User: What surface does this nanobody cover on its target, an OmpR/PhoB-type domain-containing protein from Enterobacterales?

The target sequence is: MENGLFGFIIDDDIQFDIANKRLTRISAVFPERSMIVGAVALNDVMVRFLKCLLTRVSKGEHTVSKETFLKEVWEDHNLVASSQQLWKTIRELKFKLTSIGLNQDFIINVGKVGYSLKIHTVTPLFYRLIS

The starting nanobody is: QVQLVESGGGLVQPGGSLRLSCAASRSISGAFVMGWYRQAPGKERESVASHFLTGRTEYADSVKGRFTISRDNAKNTVYLQMNSLKPEDTAVYYCTTVYLGSREQSWGQGTQVTVSS

A model of the two together, with the target as the first chain:
């Protein structure tokens, strides 16, 4: 039996929920009436992109190559991949992230090499397996 | 749905201490954040303390150094140790949480703390 990946915690206060395709942010300091600052829904491509990026960052990689994203987000799902689709996905994802207070440099373009996170803490979350 | 039940409130003199408890009906090892809010008469509800699953804690400036939030996962209980209490701390104190995977914040019914001579 293998542990299933549930999602990630980013910077203590953001939960990425893979199955529900959602990011949720909790205010770390003085939420005036509620701890939940916001939530954003993601499409399947965005979920696969974030899963790819965060999985590799959580294992110590600093930059994930463009080719890795094209393979894991599109080609492994029997979709035609292109750099334009990748760029569009990242642009749209960054826009959604601003709605929960993550600025545009959360995901950093590293020249022609690939993409990385700005310095962040990433903690993977696993379902408990039942024997 | 989680039920949260607060206890430990009461009447105490200024300078005194109280420890609030919040018992959860589900394992709190899946609680992304546990927290305490308070609401004084005629005022808006305000955050007092938060304890994140990662171990990070946050406090309102007005309680820093006097209040301590903690978790006991084995007892499914969150505590608020309140020391050096002041009349300004008089309020109903609410336990609250957001579980991993939830879109909703859950609240207890509250426990009254009164700091008066």
């Amino acid at each position: 039996m293998e542990n299933g990946l549930f999602g990630f915690i980013i910077d203590d206060d953001i939960q990425f929920d893979i199955a529900n395709k959602r990011l949720t942010r909790i205010s770390a300091v003085f939420p005036e009436r509620s701890m939940i600052v916001g939530a954003v829904a993601l499409n399947d491509v965005m979920v696969r992109f974030l899963k790819c990026l965060l999985t590799r960052v959580s294992k110590g990689e600093h930059t994930v190559s463009k080719e890795t994203f094209l393979k894991e987000v599109w080609e492994d799902h029997n979709l035609v991949a292109s750099s334009q689709q990748l760029w569009k996905t990242i642009r749209e994802l960054k826009f959604k992230l601003t709605s929960i207070g993550l600025n545009q440099d959360f995901i950093i373009n590293v020249g022609k090499v690939g993409y990385s996170l700005k310095i962040h803490t990433v903690t993977p979350l696993f379902y408990r397996l039942i024997s | 749905q989680v039920q949260l039940v607060e206890s430990g409130g009461g009447l105490v003199q200024p300078g005194g201490s109280l420890r609030l408890s919040c018992a959860a009906s589900r394992s709190i090892s899946g609680a992304f954040v546990m927290g305490w809010y308070r609401q004084a008469p005629g005022k808006e509800r305000e955050s007092v303390a938060s304890h994140f699953l990662t171990g990070r804690t946050e406090y309102a400036d007005s309680v820093k150094g006097r209040f301590t939030i903690s978790r006991d996962n084995a007892k499914n209980t969150v505590y608020l140790q309140m020391n050096s209490l002041k009349p300004e701390d008089t309020a109903v104190y609410y336990c609250t949480t957001v579980y991993l995977g939830s879109r909703e914040q859950s609240w207890g019914q509250g426990t009254q703390v009164t700091v008066s001579s």

Reply: It covers strands bearing the target's F6, I9, Q15, R22, I26 and L125, along with loops carrying D12, R33 and M35. All three CDRs and part of the framework make contact. Numbering is sequential along each chain, not by an antibody scheme. The structures are computed, and every change in binding is predicted rather than measured.

User: Taking the starting design as the reference, if I introduce L100Q, does predicted binding go down?

Reply: Yes, it drops steeply. L100 in CDR3 rests against the target's F6, Q15 and L125, and with glutamine no reliable bound arrangement emerges. A polar amide probably suits this largely hydrophobic patch poorly, so leucine stays.

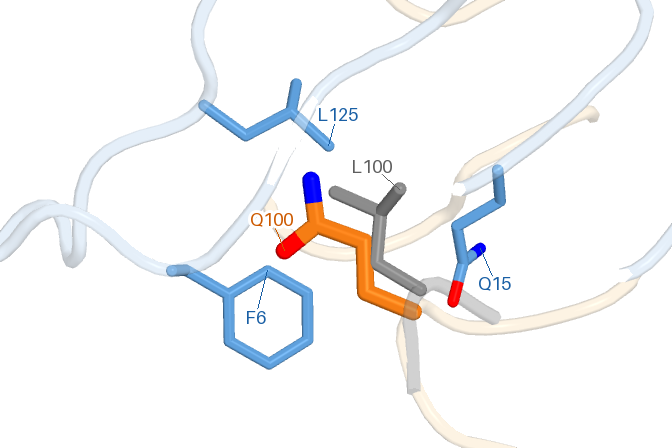
L100Q beside target F6, Q15 and L125, with the old side chain gray, the new one orange and target residues blue. Only one of the repeated predictions is pictured each time, with dashes for its possible hydrogen bonds; some don't hold up in repeat predictions, and the text doesn't count them.

User: Does E58L+V98I+Y99R leave predicted binding unchanged?

Reply: No, it goes up, and this variant becomes the reference. In CDR2, L58 meets the target's A28 as glutamate did, but without bringing a charge to a nonpolar neighbor. In CDR3, I98 keeps target I36 and trades I26 for M35. R99 only grazes target Q15, as tyrosine did, and also brushes I130 and S131. Better hydrophobic matching may help, but no single mutation can claim the gain.

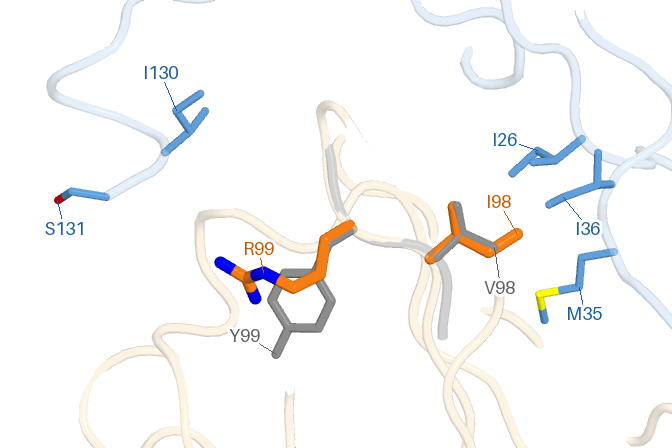
V98I and Y99R with target I26, M35, I36, I130 and S131.

User: Following R103T, how does the binder compare with the reference?

Reply: It is predicted to bind better, and T103 carries forward. The binder's R103, in CDR3, lies against the target's R22, putting like charges together. Threonine keeps the contact and presumably relieves the repulsion. The backbone of binder R99 also gains a hydrogen bond to target Q15, while binder Q105 loses some packing against target S34.

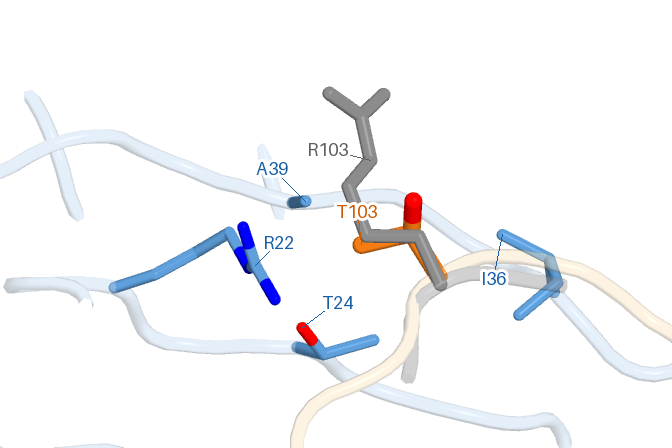
R103T with target R22, T24, I36 and A39.

User: What does G30N+L58E+R99Y do to affinity?

Reply: It lowers the predicted affinity, so the reference stands. In CDR1, N30 touches the target's I130 but lacks the backbone-to-backbone hydrogen bond that glycine makes there. The other mutations restore starting residues: E58 returns a charge beside target A28, and Y99 loses the backbone bond to target Q15. Any of these could contribute.

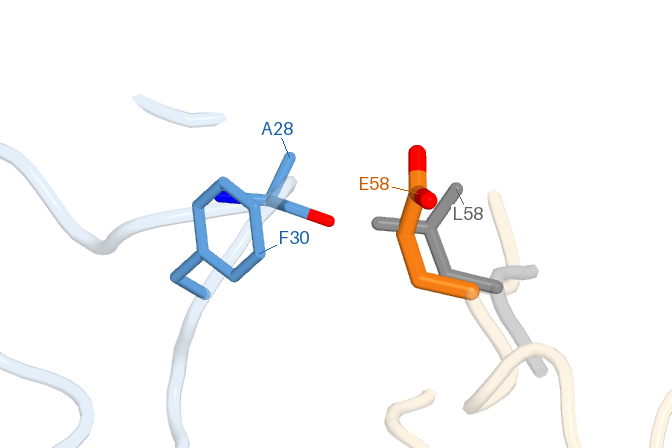
L58E with target A28 and F30.

User: Is the G30I+F32Q+T103Q variant worse at binding than the reference?

Reply: Yes, it is predicted to be much worse and is set aside. The binder's F32, in CDR1, nestles among target I9, D13, I14, Q15 and I26. Glutamine hydrogen-bonds to Q15 but loses D13 and I14. Binder I30 gives up the backbone bond to target I130, while Q103 still touches target R22. Neighboring CDR2 contacts also fall away. Losing the ring is a plausible cause, though it is not isolated.

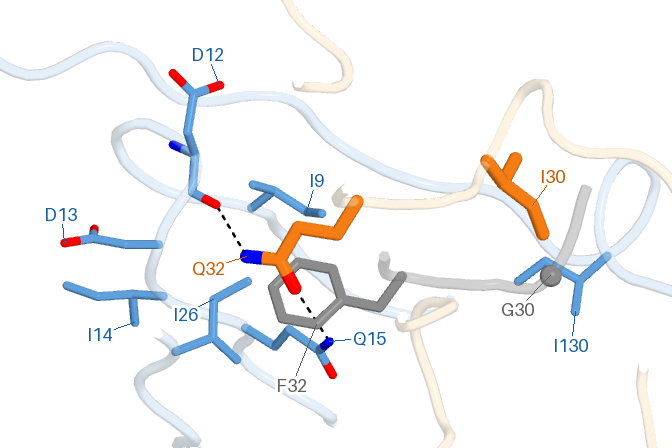
F32Q and G30I with target I9, D12, D13, I14, Q15, I26 and I130.

User: Tag the L53F+T54S variant as better, worse or a tie.

Reply: Better, by prediction, and it becomes the reference. In CDR2, F53 keeps leucine's contact with target I9 and extends to L125. S54 gives up threonine's packing but hydrogen-bonds to target D12 through both side chain and backbone. In CDR3, L100 now reaches target I9, and the S102 backbone bonds to target Q15. The pair seems to offer fuller hydrophobic coverage alongside a compact partner for the aspartate.

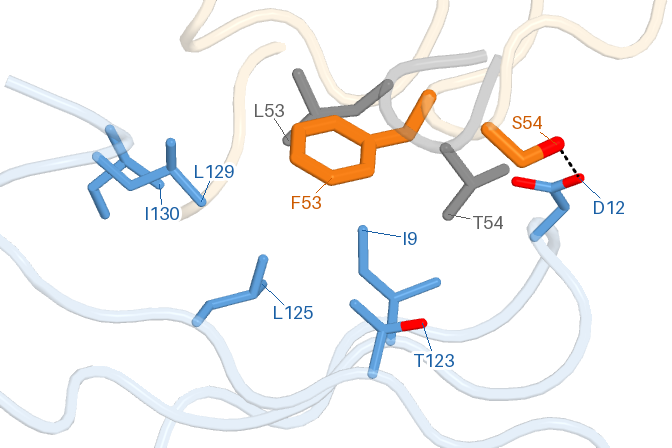
L53F and T54S with target I9, D12, T123, L125, L129 and I130.

User: So if I introduce G101L, is binding expected to go down?

Reply: Yes, it is expected to drop, so glycine stays. The CDR3 backbone here still bonds to target Q15 and R22, and leucine adds contact with F6, Q15 and D17. However, the binder's R99 and L100 lose their hold on target Q15, and its F32 loses target I14. The added bulk probably unsettles neighbors that matter more than the new contacts.

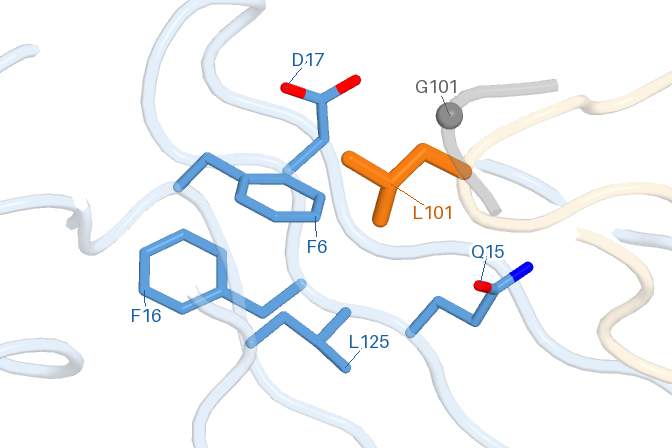
G101L with target F6, Q15, F16, D17 and L125.

User: Does V33S+F52Y leave binding unchanged?

Reply: No, predicted binding goes down, and neither mutation is kept. V33 in CDR1 sits against the target's I26 and M35, which the smaller, polar serine scarcely reaches. In CDR2, Y52 retains target D12 and I26 and exchanges A28 for S27, hydrogen-bonding to its backbone. That bond may not repay the lost hydrophobic packing, though the tyrosine could carry its own cost.

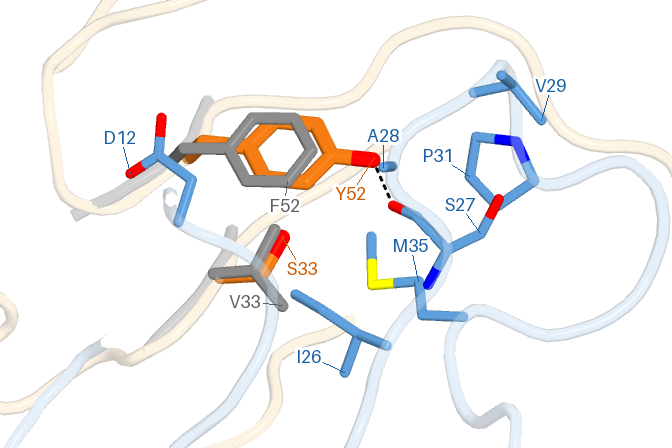
F52Y and V33S with target D12, I26, S27, A28, V29, P31 and M35.

User: Following G30E+G35K+S54E, how does the binder compare with the reference?

Reply: It is predicted to bind far worse, with no dependable placement on the target, and is dropped. In the reference, the CDR1 glycines lie near target I130 and M35, and binder S54 bonds to target D12. Long charged side chains may not fit at the glycine positions, and E54 would face another acid. Without a trustworthy structure, these remain guesses.

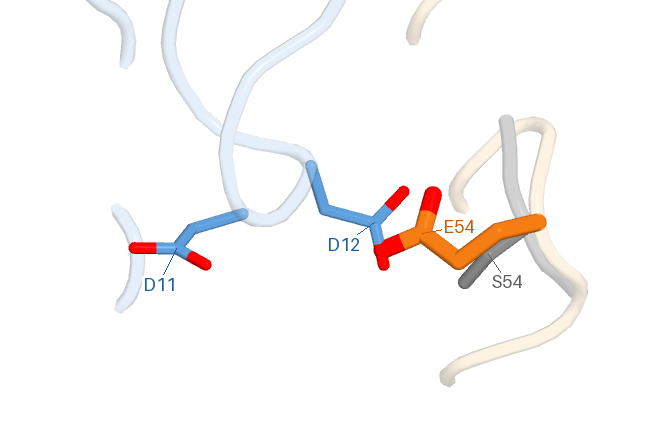
S54E near target D11 and D12, with the variant laid onto the earlier design's pose.

User: What does F32Y+F52D do to affinity?

Reply: It sharply lowers the predicted affinity, again leaving no credible complex, so both phenylalanines stay. In the reference, both rings contact target D12 and I26. Y32 might force a hydroxyl into a snug site, while D52 would replace a ring with a negative charge near target D12. Their separate effects are unknown.

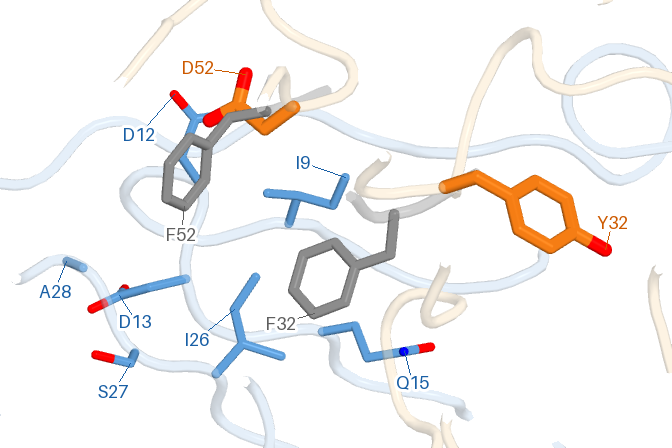
F32Y and F52D near target I9, D12, D13, Q15, I26, S27 and A28, with the variant laid onto the earlier design's pose.

User: Is the S102N variant worse at binding than the reference?

Reply: No, it is predicted to be equivalent, and the reference keeps serine. This CDR3 position bonds to target Q15 through its backbone, which asparagine does too. That likely explains why the swap matters little.

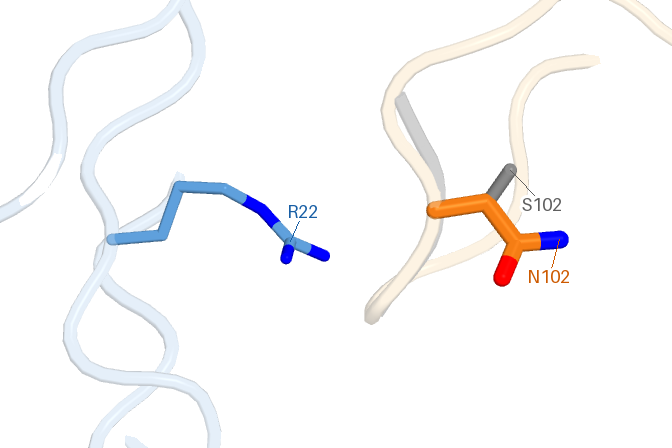
S102N beside target R22.

User: Which tag fits S29L+G35V: better, worse or tie?

Reply: Worse, by a wide predicted margin, so it is discarded. In CDR1, L29 cannot make serine's hydrogen bond to the backbone of target L129. V35 presses against target M35, but the binder's F32, V33 and Y37 lose target I14, I26 and R33, respectively. Filling the space beside the methionine may push the surrounding interface out of place.

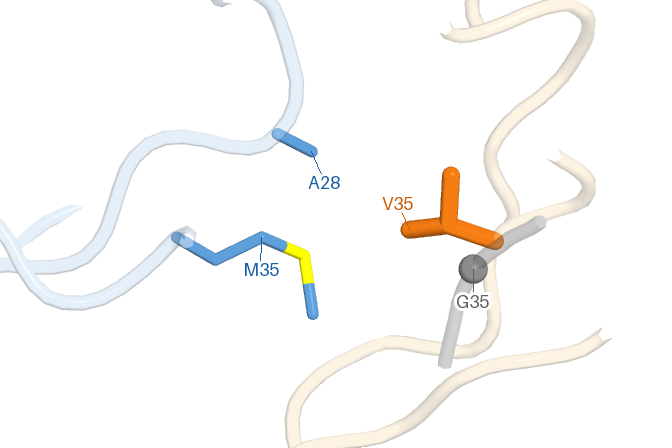
G35V with target A28 and M35.

User: If I introduce S29R+Y59W, does predicted binding go down?

Reply: No, it goes up, making this the reference. Binder R29 trades the bond to target L129 for packing against I130. Around it, binder S27 bonds to the backbone of target S131, G30 regains its backbone bond with target I130, and F53 reaches I130 too, although S54 loses its backbone bond to target D12. CDR1 appears better seated on the target's C-terminal end. W59 in CDR2 has no lasting contact, where tyrosine grazed target F30, so the contacts leave its role unexplained.

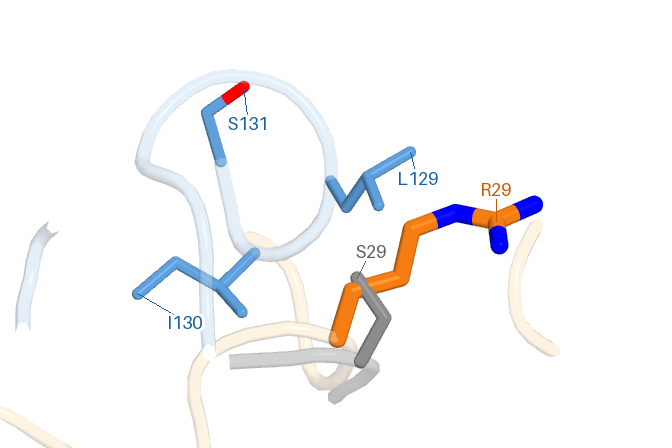
S29R with target L129, I130 and S131.

User: Does S50Q+I98Y+S102T leave binding unchanged?

Reply: No, predicted binding falls a long way, and the reference holds. Q50 in CDR2 gains a bond to the backbone of target S27, but Y98 keeps only target I36, losing M35. The backbone bonds from binder positions 99 and 102 to target Q15 disappear, as does the one from binder G30 to target I130. A bulky ring at 98 or a branched threonine at 102 could be distorting CDR3.

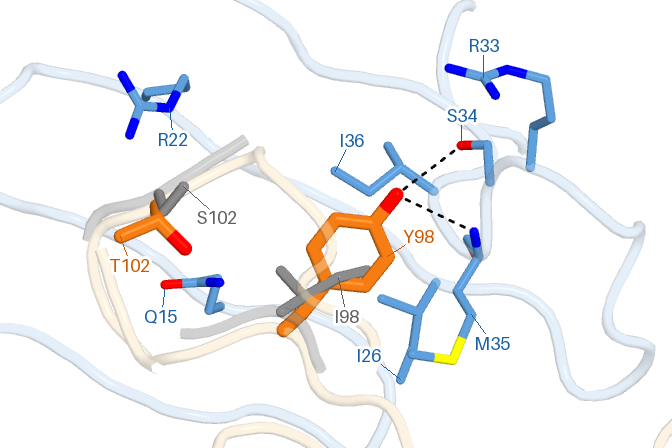
I98Y and S102T with target Q15, R22, I26, R33, S34, M35 and I36.

User: Following R29W+Q105M, how does the binder compare with the reference?

Reply: It is predicted to bind much worse, so neither mutation carries forward. Binder W29 only skims target L129 and I130, and neighboring G30 loses its backbone bond. In CDR3, M105 still touches target M35 but cannot reproduce glutamine's hydrogen bonds to target S34 and the M35 backbone. Binder Y37 picks up a bond to that backbone, apparently too little to compensate.

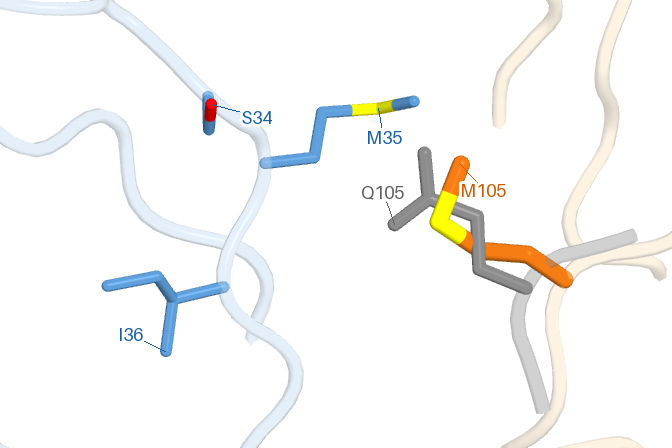
Q105M with target S34, M35 and I36.

User: What does S102G do to affinity?

Reply: Nothing meaningful; predicted affinity holds steady, and serine remains. Glycine preserves the backbone bond to target Q15, though binder F32 loses touch with target D12. As with asparagine, this suggests that the serine side chain contributes little.

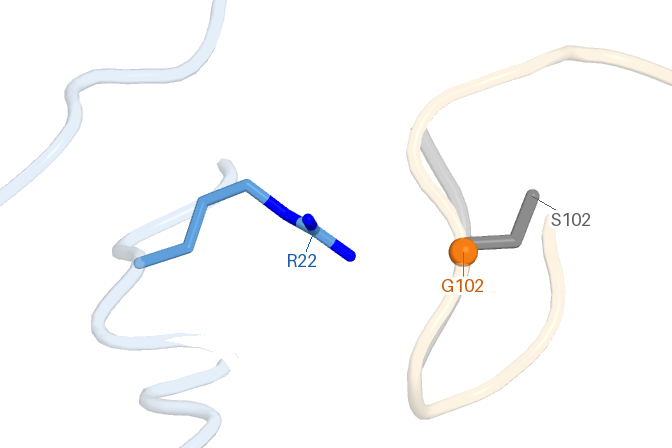
S102G beside target R22.

User: Which design comes out best overall?

Reply: The one carrying S29R+L53F+T54S+E58L+Y59W+V98I+Y99R+R103T. It is predicted to bind far better than the starting nanobody, with a confidently modelled interface.

Its sequence is: QVQLVESGGGLVQPGGSLRLSCAASRSIRGAFVMGWYRQAPGKERESVASHFFSGRTLWADSVKGRFTISRDNAKNTVYLQMNSLKPEDTAVYYCTTIRLGSTEQSWGQGTQVTVSS

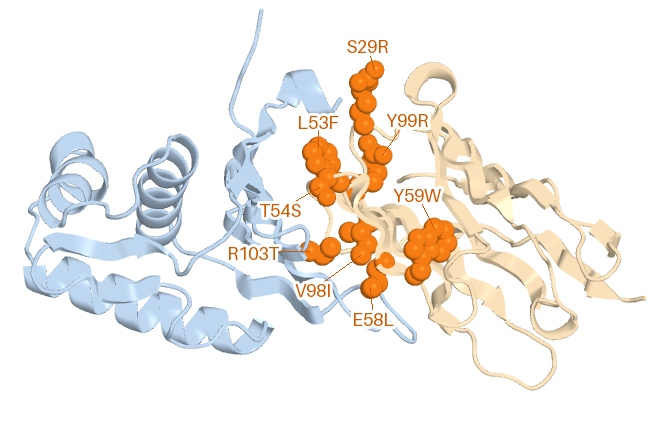
The whole final complex, with the target pale blue, the binder pale orange and side chains that differ from the start as orange spheres.

User: What does this target want from a binder?

Reply: The predictions favor hydrophobic cover: binder F32, F53 and L100 over the target patch around I9 and L125, and V33, F52 and I98 over target I26, M35 and I36. Around that, they favor polar partners, with binder S54 and R56 at target D12, E44 at target R33, and Q105 at target S34 and the M35 backbone. They also favor keeping the CDR3 backbone against target Q15 and R22, and CDR1, with R29 and G30, against target I130.

The clearest things to avoid are glutamine at binder position 100, leucine at 101 and arginine at 103, which faces the target's R22. Position 102 accepts serine, asparagine or glycine. Variants that enlarge binder G30 or G35, or make F32, V33 or F52 more polar, also fare worse in the predictions, but that evidence comes only from combined mutations.